The target was a tail assembly chaperone from Hyphomicrobiales.

Target sequence: MSTFEFDGFDAYSLDENLENGQGVTIEYDDGRRFTIHRAGGANKRFGQLLSARMKPLARKIETGTLPDETANRILAEVYAATVIIGWEGITSKGQPVPFTAENVVAFLLAMPEVFTAIRQDANNLANFRREATEIAAKN

Starting nanobody, numbered sequentially along the chain: QVQLQESGGGLVQAGGSLRLSCAASGSKYIPDSMGWYRQAPGKQREFVAISQLRSTNYAGSVKGRFTISRDNAKNTVYLQMNSLEPEDTAVYYCNVKVLMFEYWGQGTQVTVSA

Structure prediction before any mutation:
Amino acid sequence: MSTFEFDGFDAYSLDENLENGQGVTIEYDDGRRFTIHRAGGANKRFGQLLSARMKPLARKIETGTLPDETANRILAEVYAATVIIGWEGITSKGQPVPFTAENVVAFLLAMPEVFTAIRQDANNLANFRREATEIAAKN
Amino acid sequence: QVQLQESGGGLVQAGGSLRLSCAASGSKYIPDSMGWYRQAPGKQREFVAISQLRSTNYAGSVKGRFTISRDNAKNTVYLQMNSLEPEDTAVYYCNVKVLMFEYWGQGTQVTVSA
């Protein structure tokens, strides 16, 4: 059993509370924010759910016959269930849209470029790194 | 169902330039990332450069000499390689991620002679 606490590697020092707890809040348009977990790492549910959804489709994936729309919907559903944990400022015809899994999926399908941006941010280690203030306080 | 078409490789003298292209077809979604890796004989494949929606990154050995760019209307990524050195000799592979899928090109040879 290892008892070491190794020094250095600050770029790889991730905060599990950001990855899979409180998350990180990112603004994608004026006043429009999503709070997200990492798509991976401490967020084990992401990988587990994605794998479960893709397993029955293995042959279509191997032969390249899985329709793009199906792949996009599966990914949107997995993100709504495991990565996107809140939003602010999302409205339809001036009315707030309640934060639900169904409404998140609808948003992601309607806004594919925003969905792409959310995926980039959920995979960016820098968004989940320990705060610079915490690192500086140790020095 | 994404297909990648690479071009632009070849033989060039040290100090010269080449521009690689990789066009992605078969998906209606903008790729999450498009990038380049390379593999020299007897070595492991190594990262060269990647373009994401709002960021780019380079391997330290190519910073300042290589520039990655992307034309989202054509789903095409480019690698401008300047000040080429014999150590840049390798097969260059296009790498594209769309949704949850990763795709690799067939590779294009870049040879830099002294």

Every structure and every verdict on binding here came from computational prediction, not measurement.

## Variant 1: M100Y

Against the target, M100Y was predicted to perform far worse than the running best, at this point the starting design. Met100 in CDR3 had lain against the target's helical residues Leu50, Met54, Ala71 and Leu75. With tyrosine, the complex could not be modelled reliably. A rigid, polar-tipped ring probably fitted this hydrophobic patch less well than flexible methionine.

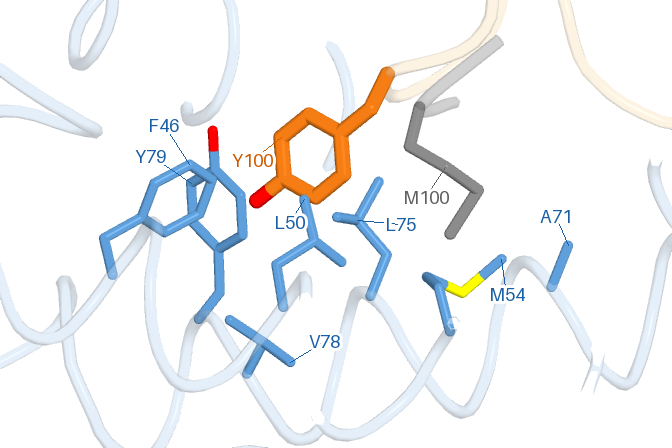
M100Y laid onto the earlier pose, with the old side chain gray, the new one orange and target residues, including Leu50, Met54, Ala71 and Leu75, blue. Only one of the repeated predictions is pictured each time, with dashes for its possible hydrogen bonds; the text goes by what most predictions agree on, which may be fewer bonds.

## Variant 2: R54M

Following R54M, predicted binding was sharply reduced. Arg54 in CDR2 had made a salt bridge to the target's Asp121 and a backbone hydrogen bond to its Gln120. Methionine gave no dependable pose, perhaps because a hydrophobic side chain suited this polar site poorly.

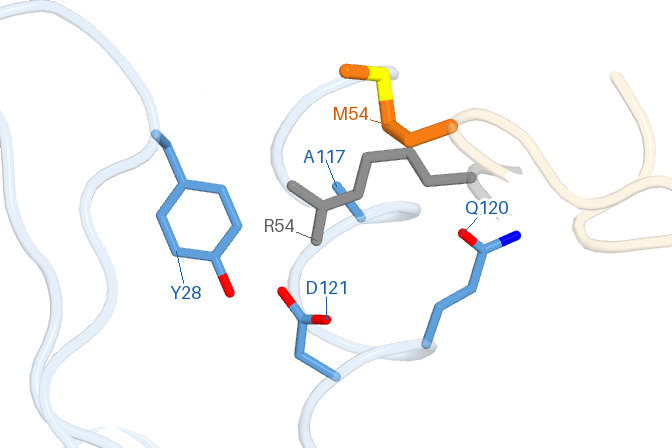
R54M near the target's Gln120 and Asp121.

## Variant 3: F101L

In the computational screen, F101L was predicted to weaken binding greatly. Phe101 in CDR3 had covered the target's Met54, Ile61, Leu66 and Ala71. Leucine left the binder's placement uncertain, suggesting that the patch needed the ring's breadth as well as its hydrophobicity.

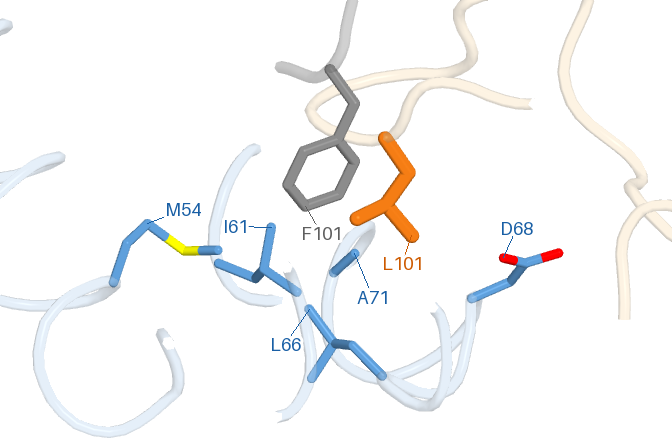
F101L beside the target's Met54, Ile61, Leu66 and Ala71.

## Variant 4: Y29N

Under Y29N, modelled binding was essentially unaffected. Tyr29 in CDR1 had rested on the target's Asp68 and Asn72, which asparagine only grazed, while the binder's Gln1 picked up contact with the target's Gly64. The ring seemed dispensable in this setting, but the edit was not kept.

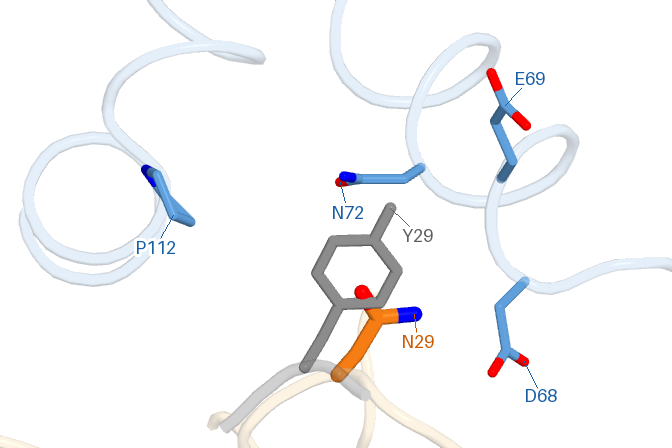
Y29N near the target's Asp68 and Asn72.

## Variant 5: M100T

The M100T variant's predicted binding fell far short of the running best. Methionine's packing against the target's Leu50, Met54, Ala71 and Leu75 gave way to an unresolved pose. Threonine is short and polar, and together with tyrosine it suggested a need for a long, pliable, nonpolar side chain.

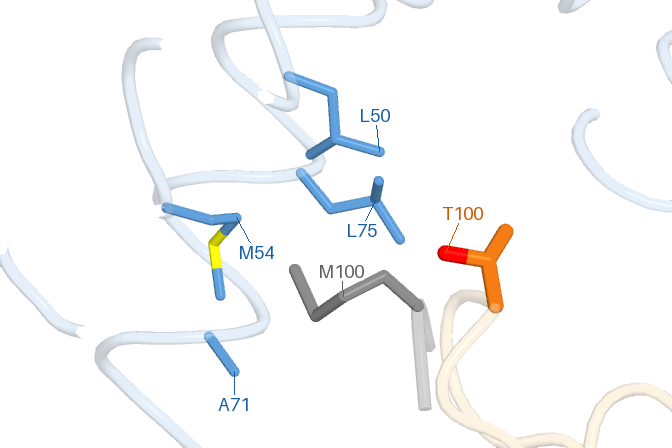
M100T laid onto the earlier pose, near the target's Leu50, Met54, Ala71 and Leu75.

## Variant 6: V98H

Against the target, V98H was predicted to perform far better than the running best. Val98 in CDR3 had made no consistent contact, whereas histidine hydrogen-bonded to the target's Asp68. The binder's Gln1 also reached the target's Gly64, and its Lys28 lost a backbone hydrogen bond to Asp68. Giving that carboxylate a donor from a previously idle position probably explained the gain. V98H was carried forward.

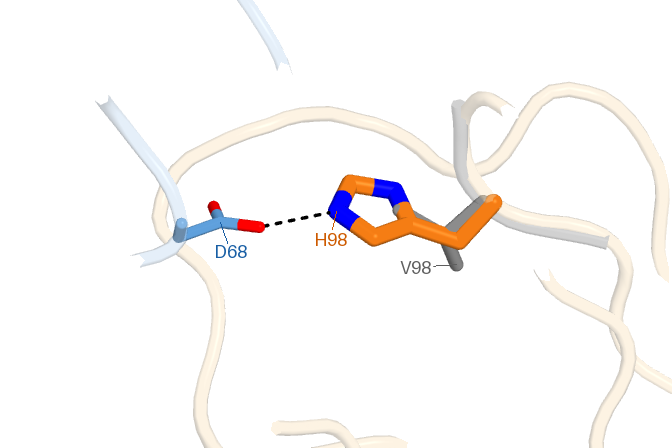
V98H beside the target's Asp68.

## Variant 7: S27N

Following S27N, predicted binding was enhanced. Ser27 in CDR1 had hydrogen-bonded to the target's Asp68, and asparagine hardly reached it. However, the binder's Lys28 and Tyr29 gained backbone hydrogen bonds to Asp68, and Lys28 packed against it too. In CDR2, Leu53 lost its backbone bond to the target's Gln120. The benefit looked indirect, with the loop presenting its main chain better to the aspartate. S27N joined V98H in the running best.

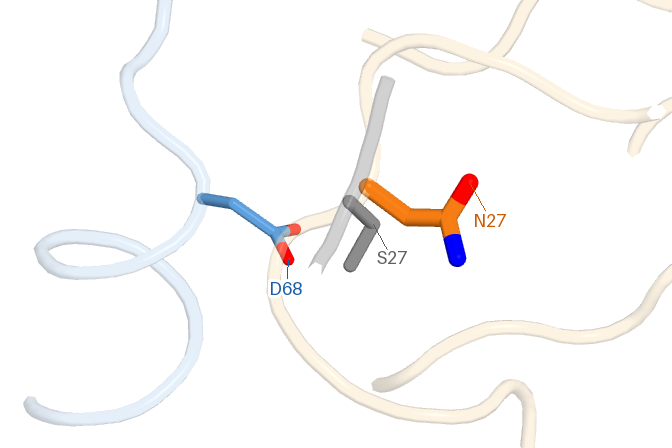
S27N near the target's Asp68.

## Variant 8: Y29A

In the screen, Y29A was predicted to weaken binding substantially. Tyr29 by now contacted the target's Asp68, Glu69, Asn72 and Pro112, with a backbone hydrogen bond to Asp68. Alanine merely brushed Asp68, and the binder's Lys28 lost both its hold on that residue and a salt bridge to the target's Glu69. Since asparagine had been tolerated earlier, either the ring mattered more in the rearranged loop or alanine was simply too small.

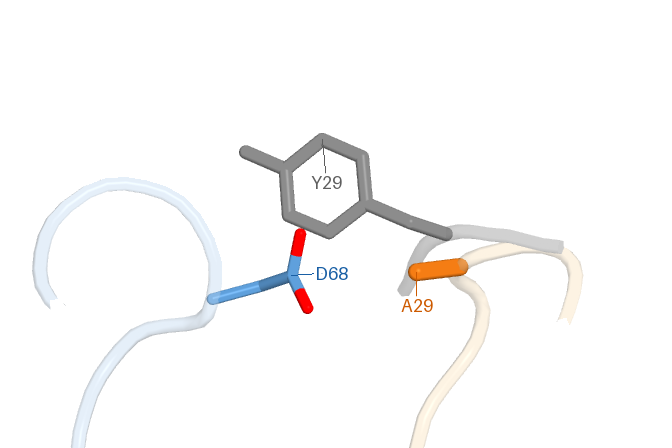
Y29A near the target's Asp68, with the old binder laid onto the new pose.

## Variant 9: S55T

Under S55T, modelled binding was about the same, and the edit was not kept. Threonine preserved the hydroxyl and the hydrogen bond from this CDR2 position to the target's Gln120. The binder's Arg54 lost its salt bridge to the target's Asp121 at no evident cost, so that bridge alone may not explain the R54M result.

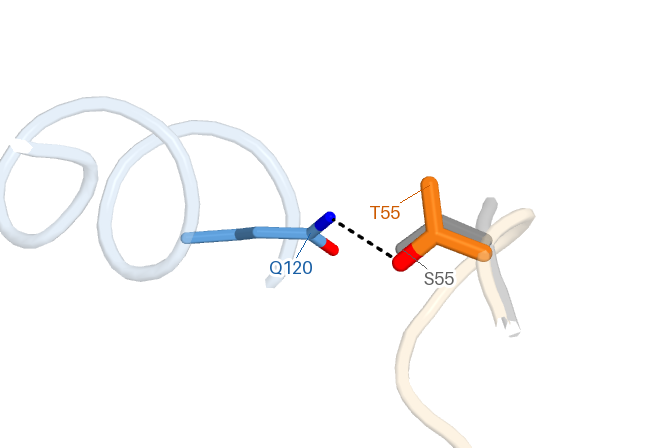
S55T beside the target's Gln120.

## Variant 10: D32N

The D32N variant's predicted binding lagged far behind the running best. Asp32 in CDR1 had formed a salt bridge with the target's Arg119, and asparagine yielded no trustworthy pose. The two side chains are nearly the same shape, which pointed to the negative charge as the important feature.

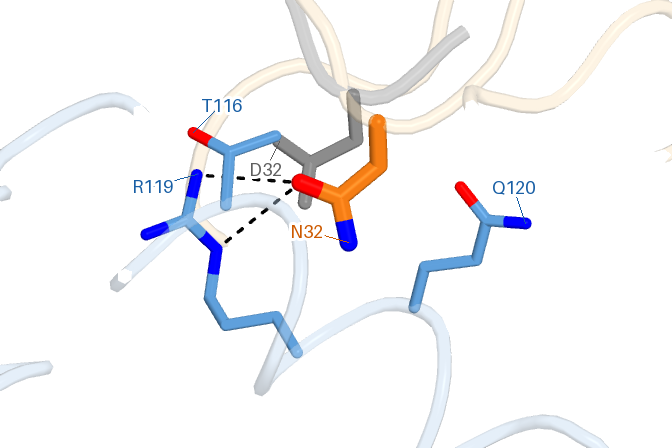
D32N near the target's Arg119.

## Variant 11: L99R

Against the target, L99R was predicted to perform much worse than the running best. Leu99 in CDR3 had nestled against the target's Ala71, Asn72 and Leu75. Arginine gained a salt bridge to Asp68 but left Leu75 and came close to the target's positively charged Arg119. The pose shifted, and although CDR2 made new contacts, the binder's Lys28 let go of Asp68. Repulsion and lost packing probably outweighed the new ion pair.

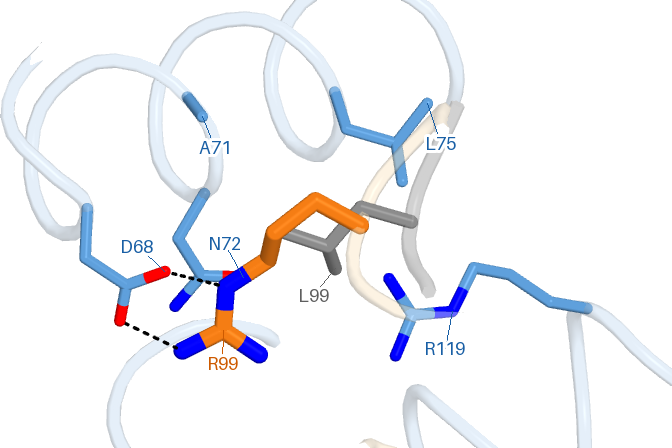
L99R among the target's Asp68, Ala71, Asn72, Leu75 and Arg119.

## Variant 12: N27R

Following N27R, predicted binding was greatly reduced. Like asparagine, arginine scarcely contacted the target's Asp68, but the neighbouring Lys28 lost its backbone bond and packing there, along with its salt bridge to the target's Glu69. Position 27 again seemed to act through the loop's arrangement, and extra positive charge near these acids brought no benefit.

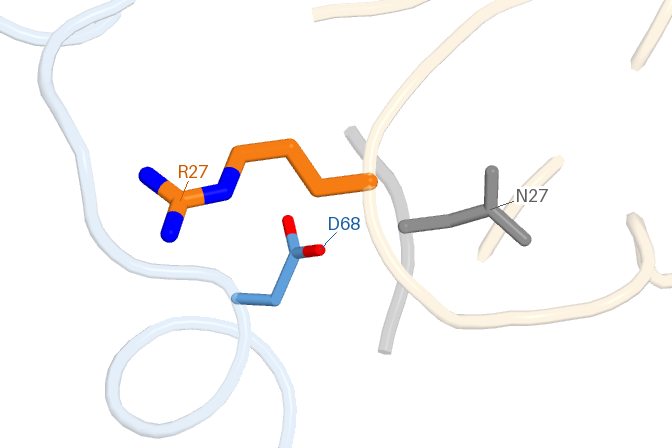
N27R near the target's Asp68.

## Variant 13: L99V

In the screen, L99V was predicted to weaken binding severely. Leucine had spanned the target's Ala71, Asn72 and Leu75, while valine produced no convincing complex. Shorter and branched nearer the backbone, it probably could not fill the same space.

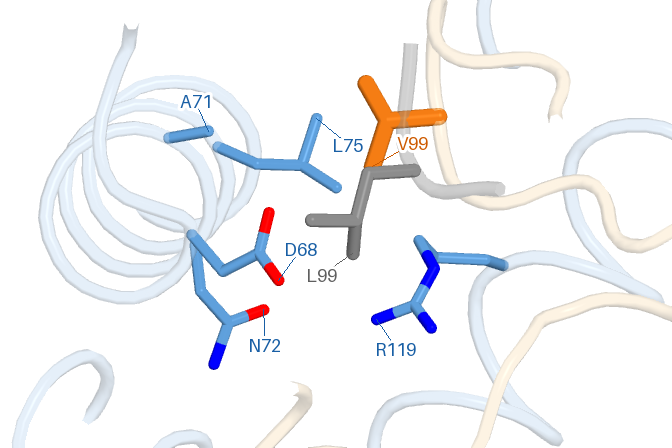
L99V near the target's Ala71, Asn72 and Leu75.

## Variant 14: S55A

Under S55A, modelled binding was largely unchanged, and serine was retained. Alanine gave up the hydrogen bond to the target's Gln120 and kept only a glancing contact. With all three small residues faring alike, that bond apparently contributed little.

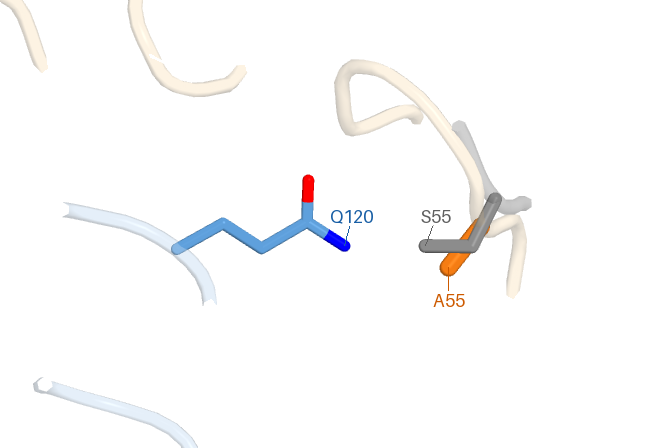
S55A beside the target's Gln120.

## Variant 15: D32L

The D32L variant's predicted binding trailed the running best by a wide margin. Leucine replaced the salt bridge to the target's Arg119 with packing against Arg119 and Gln120. The binder's Ile30 also reached the target's Glu113, and Leu53 regained its backbone bond to Gln120. These additions did not compensate, which strengthened the case for a negative charge here.

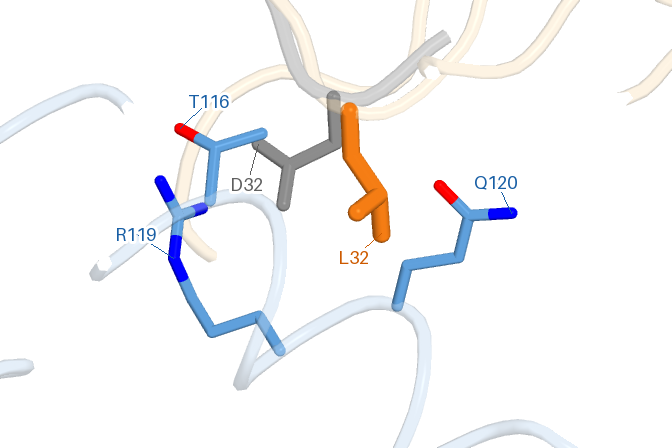
D32L beside the target's Arg119 and Gln120.

## Variant 16: F101I

Against the target, F101I was predicted to perform far worse than the running best. Phenylalanine had touched the target's Met54, Ile61 and Leu66, but isoleucine retained only Ile61. The adjacent Met100 slipped off the target's Met54 and Ala71 and picked up Phe46. The ring thus seemed both to cover the patch and to help seat its neighbour.

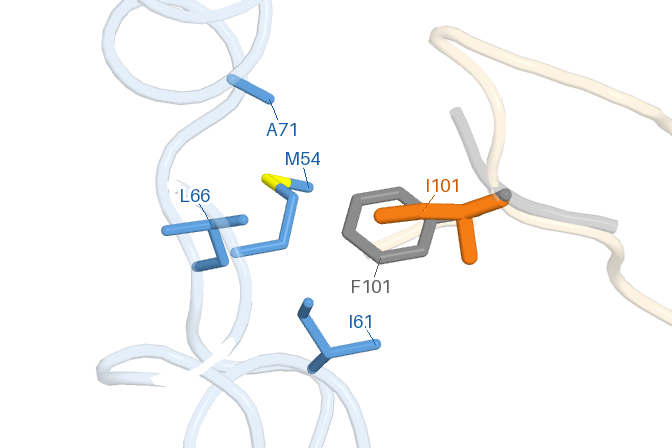
F101I near the target's Met54, Ile61 and Leu66.

## Variant 17: L99F

Following L99F, predicted binding was much reduced. Phenylalanine kept leucine's contacts with the target's Ala71 and Leu75, left Asn72, and extended to Leu50 and Met54. The binder's Lys28 lost its grip on the target's Asp68, although Gln1 and Tyr29 made new contacts there. The larger ring may have intruded on the patch used by Met100 and unsettled CDR1.

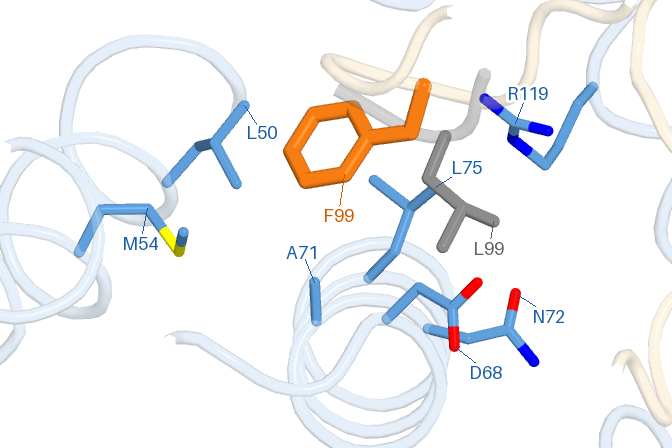
L99F among the target's Leu50, Met54, Ala71, Asn72 and Leu75.

## What the target favored

The best design overall carried V98H and S27N. It had a confidently modelled interface and was predicted to bind far better than the start.

Final sequence: QVQLQESGGGLVQAGGSLRLSCAASGNKYIPDSMGWYRQAPGKQREFVAISQLRSTNYAGSVKGRFTISRDNAKNTVYLQMNSLEPEDTAVYYCNVKHLMFEYWGQGTQVTVSA

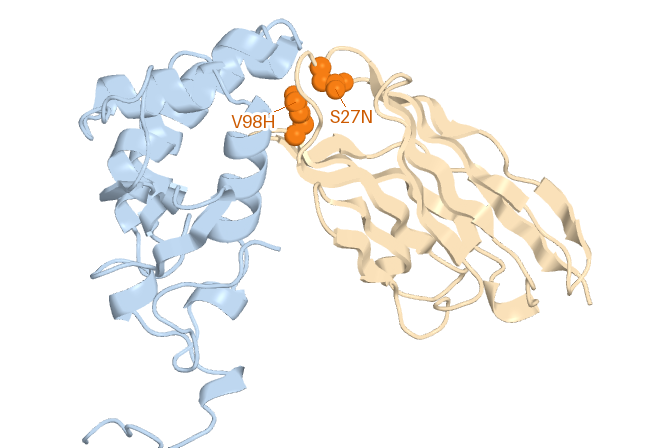
The whole final complex, with the target pale blue, the binder pale orange and the side chains changed by S27N and V98H as orange spheres.

The predictions favored a closely fitted hydrophobic CDR3 against the target's helices: medium-sized Leu99 on Ala71, Asn72 and Leu75, flexible Met100 on the patch around Leu50 and Met54, and aromatic Phe101 on Met54, Ile61 and Leu66. Every replacement tried at these positions, even a hydrophobic one, carried a large predicted cost.

They also favored surrounding the target's Asp68 with hydrogen-bond donors, namely the binder's His98 side chain and the backbone of Lys28 and Tyr29, with Asn27 apparently helping indirectly. Elsewhere they preferred an acidic residue at binder position 32 facing the target's Arg119, and arginine over methionine at position 54 near the target's Asp121. Binder position 55 tolerated each small residue tried.

The changes to avoid, by these predictions, were resizing the binder's hydrophobic trio, neutralizing Asp32, placing positive charge near the target's Arg119, and edits that pulled the binder's Lys28 off the target's Asp68 and Glu69, as arginine at 27 and alanine at 29 did.